Mutations in a minibinder against an Agaricomycetes glycopeptide

The target was a glycopeptide from Agaricomycetes.

Target sequence: MFTLFKLMSLASLAAIASAETHTIVLVNNCGFGTPTLLLPGNDLVSTGAPFTVNGPIRGAIAYLQTGGCGENGEGCTLVEATLLDGGSAADISLIPPHAFSVTSGFGFFDGCDGAGTDCTNSGCPMAFRQPDDTFAIVGCGAPSVNLAITFCD

Starting binder sequence: MTLKEFKEMDLEDLVKFMKEEPFKDWQTLRSKLEGDKLIITGKDKNGKERRVIMYEDGRLEEIK

Computed backbone of the complex, before any changes:
């Protein structure tokens, strides 16, 4: 009888209180091309609309499709992002088969405001060109942080 | 972890790294390789600038 009250009271309330939410917005200032946001498994989740998940966003990639990009952004500048409470991260990748195509960048908002990278040419310093270029990653620990991905900004 | 192992991390690895001390209350994190050591900088949840050196053997030293 009294044991039932102890089992019900604390676990249920704690589970309801947690609400992680992240939005990726895509901003295309090029005047051409189609923003393309994929989740793992070639899961196309946006061609320009904001994308919101109630939970983590893991392994997202984005690029501007200009007709010359492969389905996973091959031949084009790649933005990679994972949004997770306590440790979000994003980067620019130019590791082959990716290559500079258009100015591409990212910035965190609603937390870590102003943290980001903008790659404006094929020689931009803050981009992966080899797998061990980990300095190119920008991290953000803010809860429920959002990310803007920008093209030609 | 060693500096070599840090340099081989992907985004999910960095996410886990940021959950560990001394970074778990940092809001932003960036790094720069300077010679044989890594300079890790960021702001904590109170807006204070933080600076940590990672040596080749992975030892961390926070600069006050």
């Amino acid at each position: 009888m009294f044991t039932l009250f102890k089992l019900m009271s604390l676990a249920s309330l704690a589970a309801i209180a947690s609400a992680e939410t992240h939005t990726i917005v895509l901003v295309n200032n090029c005047g051409f091309g189609t923003p393309t946001l994929l989740l793992p498994g070639n899961d196309l989740v946006s061609t320009g609309a904001p994308f919101t998940v109630n939970g983590p966003i893991r392994g997202a990639i984005a690029y501007l499709q200009t007709g010359g990009c492969g389905e996973n952004g091959e031949g084009c500048t790649l933005v990679e992002a994972t949004l997770l409470d306590g440790g979000s991260a994003a980067d620019i990748s130019l590791i082959p088969p990716h290559a500079f195509s258009v100015t591409s960048g990212f910035g965190f908002f609603d937390g870590c405001d102003g943290a980001g990278t903008d790659c404006t040419n094929s020689g931009c310093p803050m981009a992966f060109r080899q797998p061990d270029d980990t300095f190119a990653i920008v991290g953000c620990g803010a809860p429920s942080v959002n990310l803007a991905i920008t093209f030609c900004d | 972890m060693t500096l070599k192992e840090f340099k081989e991390m992907d985004l999910e690895d960095l996410v886990k790294f940021m959950k560990e001390e001394p970074f778990k209350d940092w809001q932003t994190l960036r790094s720069k390789l300077e010679g044989d050591k890594l300079i890790i900088t960021g702001k904590d949840k109170n807006g204070k600038e933080r600076r940590v050196i990672m040596y080749e053997d992975g030892r961390l030293e926070e600069i006050k």

Nothing was measured in a lab: every structure and outcome here came from a computer prediction.

Trial 1. With L14->V/K19->I in the starting binder, predicted affinity increased. Both positions lay in helix 2, where V14 still packed against target I137, and I19 kept target L84 but left G86. Binder E12 gained contact with target T82, while binder V15 lost target L84 and S88. These mixed changes did not clearly explain the gain. Both mutations were carried forward.

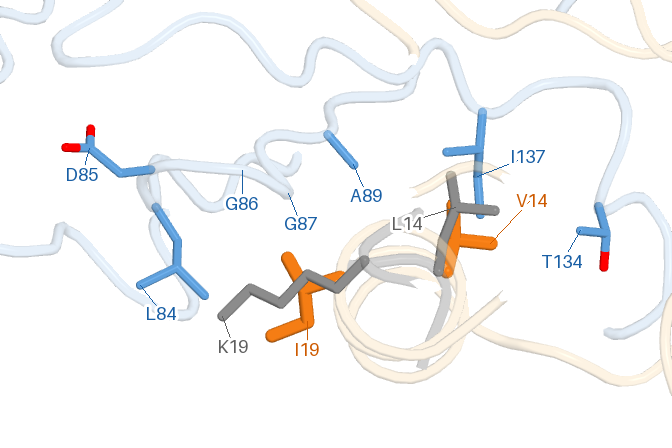
K19->I and L14->V near target L84, G86 and I137, with old side chains in gray, new ones in orange and target residues in blue. Each close-up shows one of several predicted models, with close polar atoms joined by dashes; only those that persist from model to model count as bonds in the text.

Trial 2. K7->H/Q27->M gave a poorer predicted binder than the best design so far and was dropped. In helix 1, H7 kept the backbone hydrogen bond to target T134. In strand 1, M27 kept the one to target G141 and added packing there. Binder M18 lost target G87, but the contacts offered little other explanation.

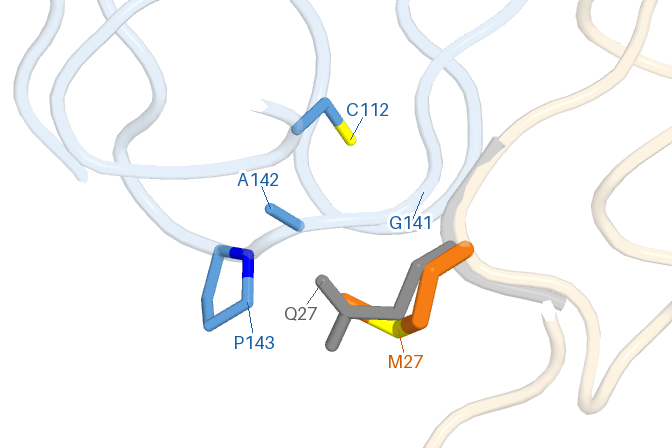
Q27->M beside target G141 and A142.

Trial 3. V14->W/L29->T was predicted to weaken binding greatly, and the binder could no longer be placed reliably. V14 had rested on target I137, and the backbone of L29, in strand 1, had paired with target G139. Tryptophan may have been too bulky, or threonine may have unsettled the strand.

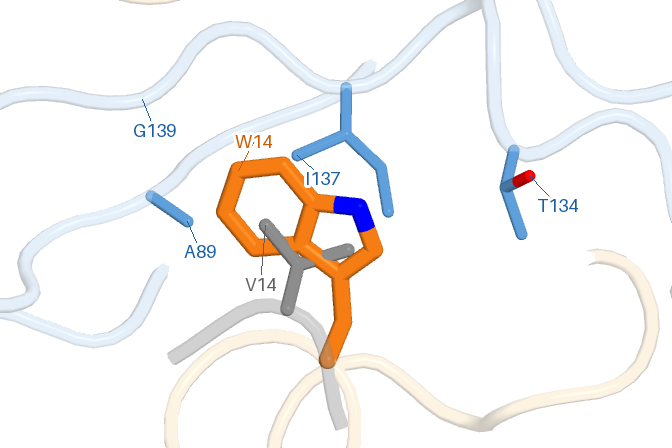
V14->W with target A89, I137 and G139.

Trial 4. V15->I made the modelled interaction stronger and was kept. Valine at this helix 2 position had touched target T82 and G87, whereas isoleucine also reached L84, S88 and A89. Its extra carbon probably filled this uncharged patch more fully. Elsewhere, binder R30 gained packing against target M126, and binder E12 let go of target T82.

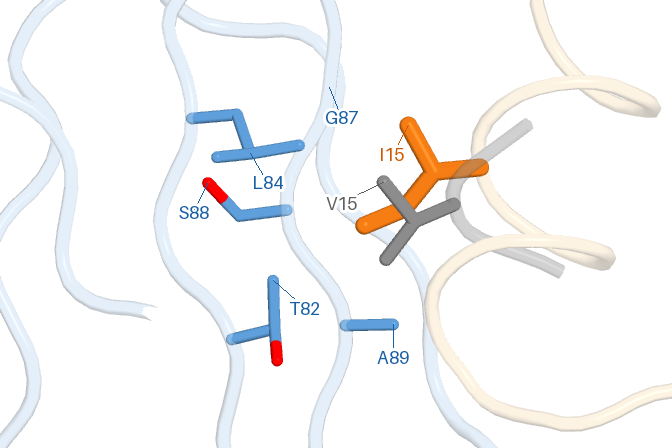
V15->I among target T82, L84, G87, S88 and A89.

Trial 5. After M9->L/I15->V, predicted affinity decreased. The return to valine gave up target L84, S88 and A89, which likely accounted for some of the decline. Binder position 9, in a loop, only grazed the target with either side chain. Binder F6 also stopped packing against target T134, although binder I19 and L29 gained packing on target G86 and G139, respectively.

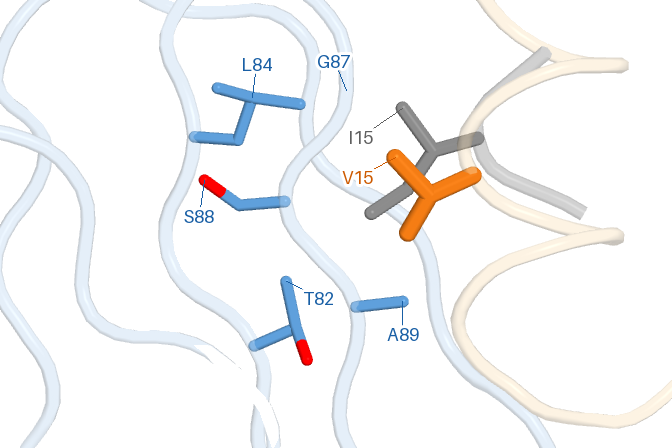
I15->V facing target T82, L84, G87, S88 and A89.

Trial 6. I19->W/S31->Q was a far poorer predicted binder, with no dependable bound arrangement. I19 had only brushed target G86, and S31, in strand 1, had lightly touched target M126, T134 and F135. With so little contact to lose, crowding by a larger side chain was a plausible cause.

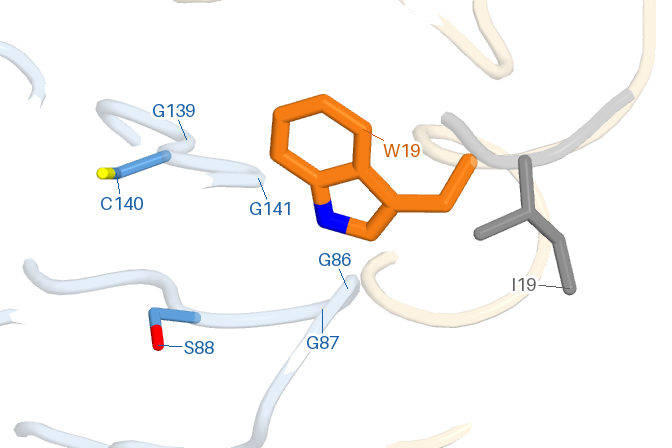
I19->W near target G86, G87 and C140.

Trial 7. I15->E/T28->D was predicted to diminish binding sharply, leaving the complex uncertain. I15 had covered the patch around target L84 and A89, while T28, in strand 1, had lain against target C112 and A115. Both surfaces were largely nonpolar, so burying a carboxylate on either was probably costly.

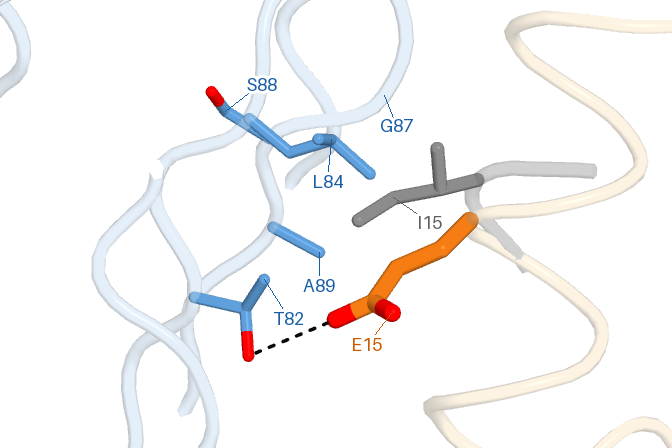
I15->E with target T82, L84 and A89.

Trial 8. The modelled interaction became much weaker with F6->P/L38->F, and no trustworthy placement remained. F6, in helix 1, had packed against target T134 and made a backbone hydrogen bond to it. L38, in strand 2, had just reached target F135. Proline removed the aromatic ring and may have distorted the helix, though its effect was not isolated.

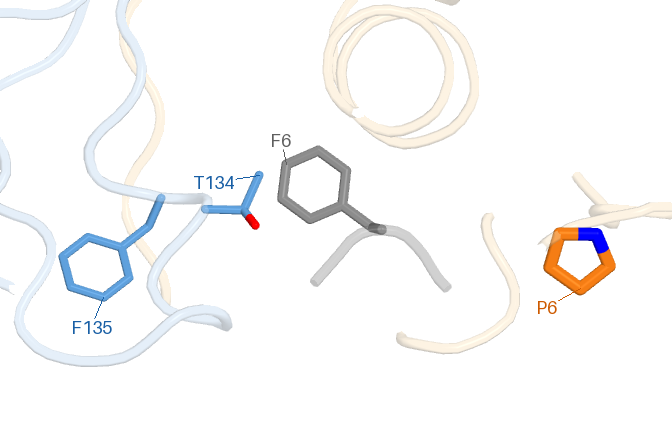
F6->P near target T134 and F135, with the variant laid onto the earlier design's pose.

Trial 9. L11->G alone caused a large decrease in predicted affinity. From helix 2, leucine had spanned target E80, A81, T82, A89, A90 and I137; with glycine, the binder found no convincing position. Glycine presumably left that site empty and may also have loosened the helix.

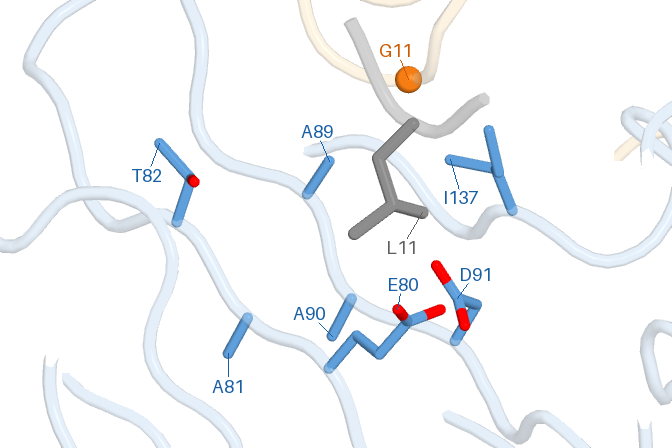
L11->G among target E80, T82, A89, D91 and I137.

Trial 10. F6->Q/K32->Q was predicted to weaken binding severely, and the bound structure became unreliable. A flexible polar side chain replaced the ring of F6, which had sat by target T134. K32, in strand 1, had only skimmed target F135. Losing either the ring or the positive charge could have been responsible.

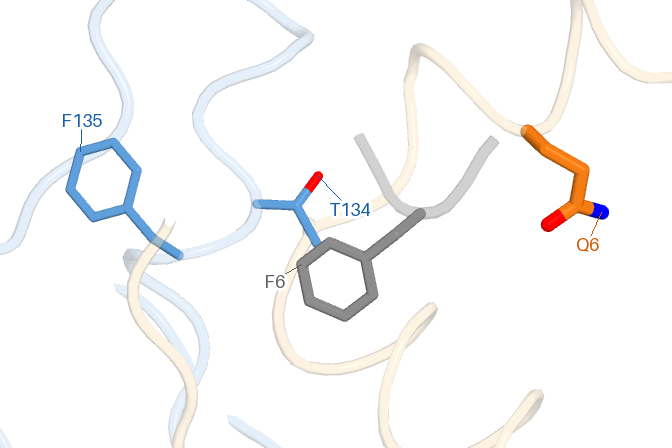
F6->Q by target T134 and F135, superimposed on the earlier design's pose.

Trial 11. With F6->H/K7->A, predicted affinity decreased steeply, and the binder had no well-defined placement. Both original residues had made backbone hydrogen bonds to target T134, and K7 had also leaned on target D132. Such bonds need no particular side chain, so the mutations may instead have disturbed the packing that positioned helix 1.

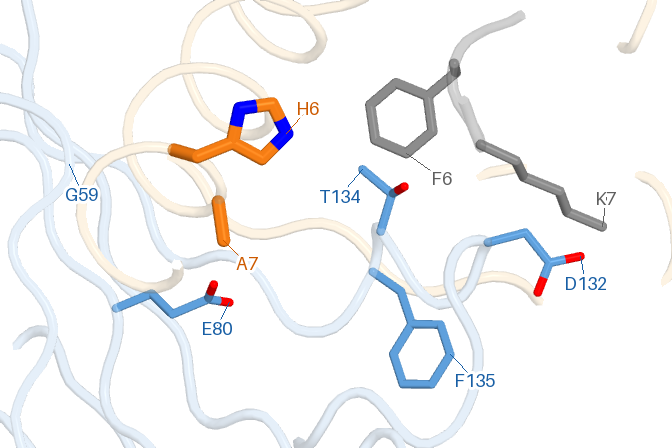
F6->H/K7->A near target D132, T134 and F135, overlaid on the earlier design's pose.

Trial 12. K32->E produced a much poorer predicted binder that could not be positioned with confidence. The lysine's faint contact with target F135 did not explain so large an effect. The reversed charge may have been unfavorable near a target that was acidic overall, or within the binder itself.

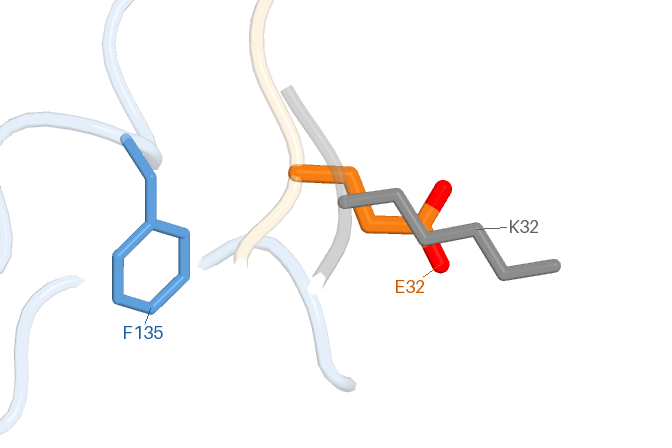
K32->E next to target F135.

Trial 13. L38->E made the modelled interaction far weaker, and no reliable complex emerged. Leucine had made only marginal contact with target F135, so lost packing against the target was an unlikely explanation. More plausibly, the new charge was poorly tolerated in nonpolar surroundings on the binder's strand 2.

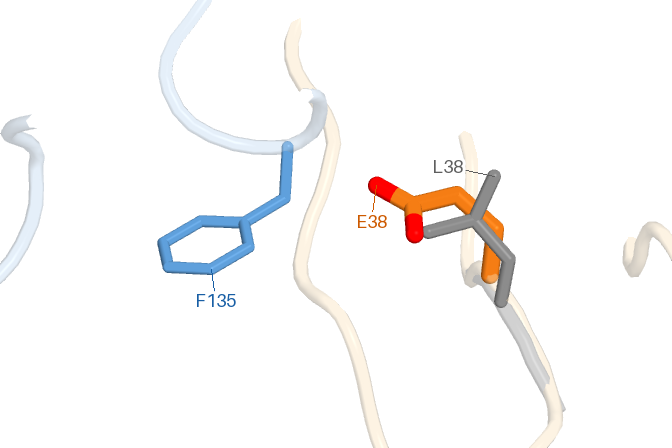
L38->E and target F135, with the variant placed in the earlier design's pose.

Trial 14. E12->V/L29->M was predicted to diminish binding substantially. E12, in helix 2, had formed a salt bridge with target R58, whereas valine made no consistent contact. M29 preserved the backbone pairing with target G139, but binder I15 slipped off target L84 and S88. The trial did not show whether these losses or the methionine caused the decline.

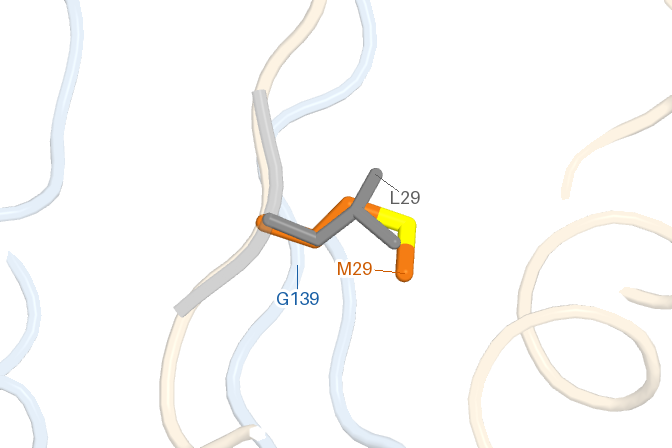
L29->M beside target G139.

Trial 15. Predicted affinity decreased with I15->V/L38->P. Valine again fell short of target L84, S88 and A89, and proline had no lasting target contact. At target T134, packing by binder F6 gave way to packing by binder M9, while binder E12 gained a hydrogen bond to target T82. The complex persisted without L38, suggesting that the added charge had been the main problem in trial 13.

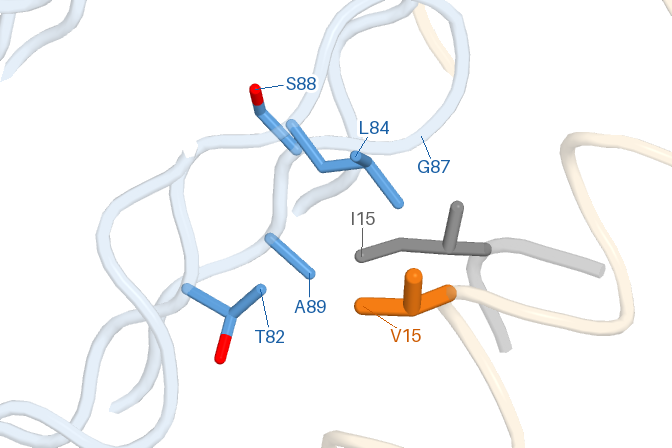
I15->V against target T82, L84, G87, S88 and A89.

Trial 16. K7->N/V14->F was predicted to boost binding over the best design so far, still that of trial 4, and both mutations were kept. N7 retained the contacts with target D132 and T134. F14 extended beyond target I137 to A89 and G139, so wider nonpolar coverage may have helped. Binder M9 gained packing on target T134, and binder Q27 a hydrogen bond to the backbone of target A142. The salt bridge to target R58 disappeared, as did binder I15's contacts with target L84 and S88, so the same losses probably did not fully explain trial 14.

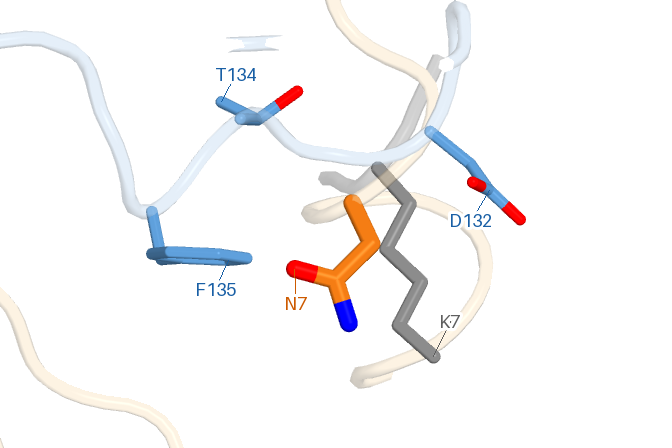
K7->N with target D132, T134 and F135.

Trial 17. L11->H/I19->K gave a better predicted binder and was carried forward. Histidine kept most of leucine's packing, traded target A90 for E80, and added hydrogen bonds to target T82 and D91. Its ring seemed suited to both filling the site and engaging its polar groups, though it was not tested alone. The restored K19 lay against target G86. Binder E12 regained target R58 and binder I15 regained target L84 and S88, while binder F14 lost target A89 and G139 and binder M9 lost a backbone hydrogen bond to target T134.

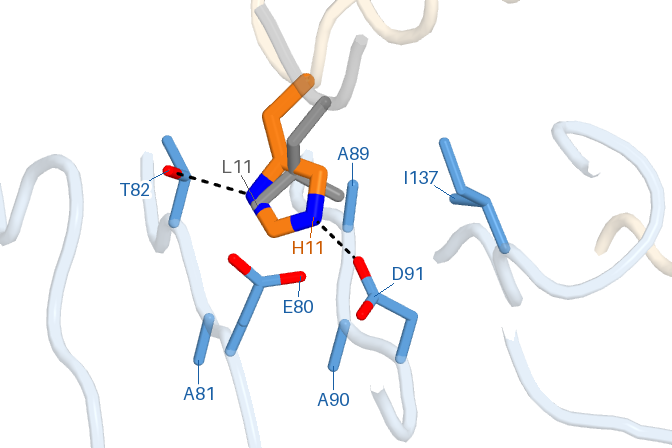
L11->H among target E80, T82, A89, D91 and I137.

Trial 18. F6->H/M18->D was predicted to weaken binding drastically, leaving no credible bound structure. M18, in helix 2, had covered target G139 and C140, which offered aspartate no countercharge. Yet the replacement of F6, next to target T134, could equally have been responsible, since every variant at that position had fared badly.

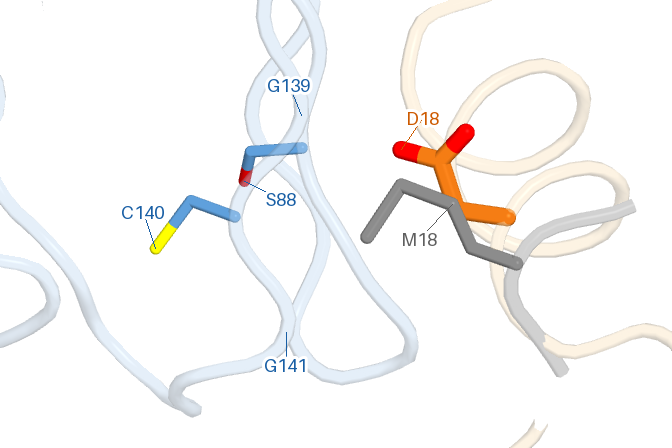
M18->D near target G139 and C140, laid onto the earlier design's pose.

Trial 19. With F14->R/I15->G, the modelled interaction got much weaker and the binder's position became uncertain. F14 had rested on target I137, and I15 on target L84, G87, S88 and A89. Adding a charge and removing a side chain probably spoiled the nonpolar face of helix 2.

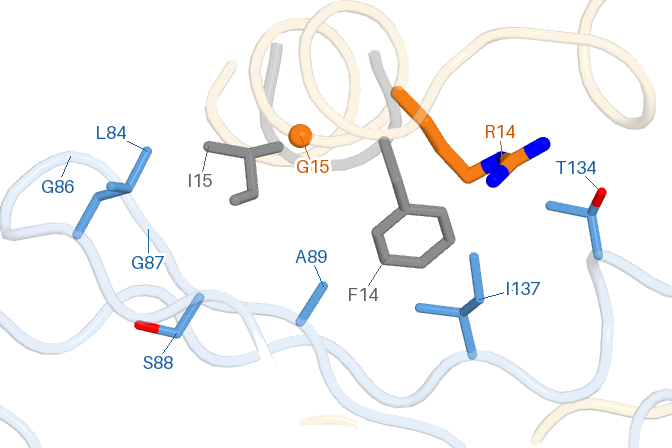
F14->R/I15->G with target L84, G87, A89 and I137, overlaid on the earlier design's pose.

The best design overall came from trial 17. It differed from the start by K7->N/L11->H/L14->F/V15->I and was a far better predicted binder, with a confidently modelled interface.

Final binder sequence: MTLKEFNEMDHEDFIKFMKEEPFKDWQTLRSKLEGDKLIITGKDKNGKERRVIMYEDGRLEEIK

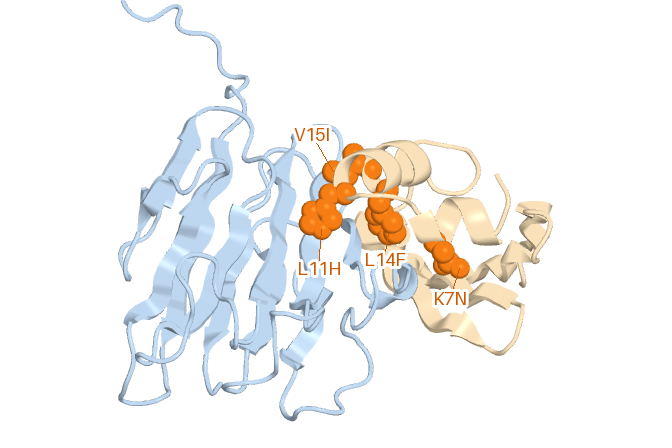
The whole final complex, with the target in pale blue, the binder in pale orange and side chains that differ from the start as orange spheres.

The predictions favored a mostly nonpolar face on binder helix 2: F14 on target I137, I15 across target L84, G87, S88 and A89, and M18 on target G139 and C140. Isoleucine over valine at position 15 was the only gain traced to a single mutation. Position 11 needed a side chain that filled its site, and the best design used histidine, hydrogen bonded to target T82 and D91. Binder E12 paired with target R58, although one improvement came without that salt bridge.

Beyond this helix, the favored design paired the backbones of binder Q27 and L29 with target G141 and G139. Binder R30 and S31 hydrogen bonded to the target backbone at G116 and F135, and binder L33 packed against target F135. Binder F6 and N7 held target T134, and phenylalanine remained the safest choice at position 6, though it was never replaced on its own.

The predictions most clearly disfavored glycine at binder position 11 and glutamate at 32 or 38, even though the latter two positions scarcely met the target. Paired mutations argued, less conclusively, against charges at 14, 15, 18 and 28, tryptophan at 14 or 19, and replacing L29.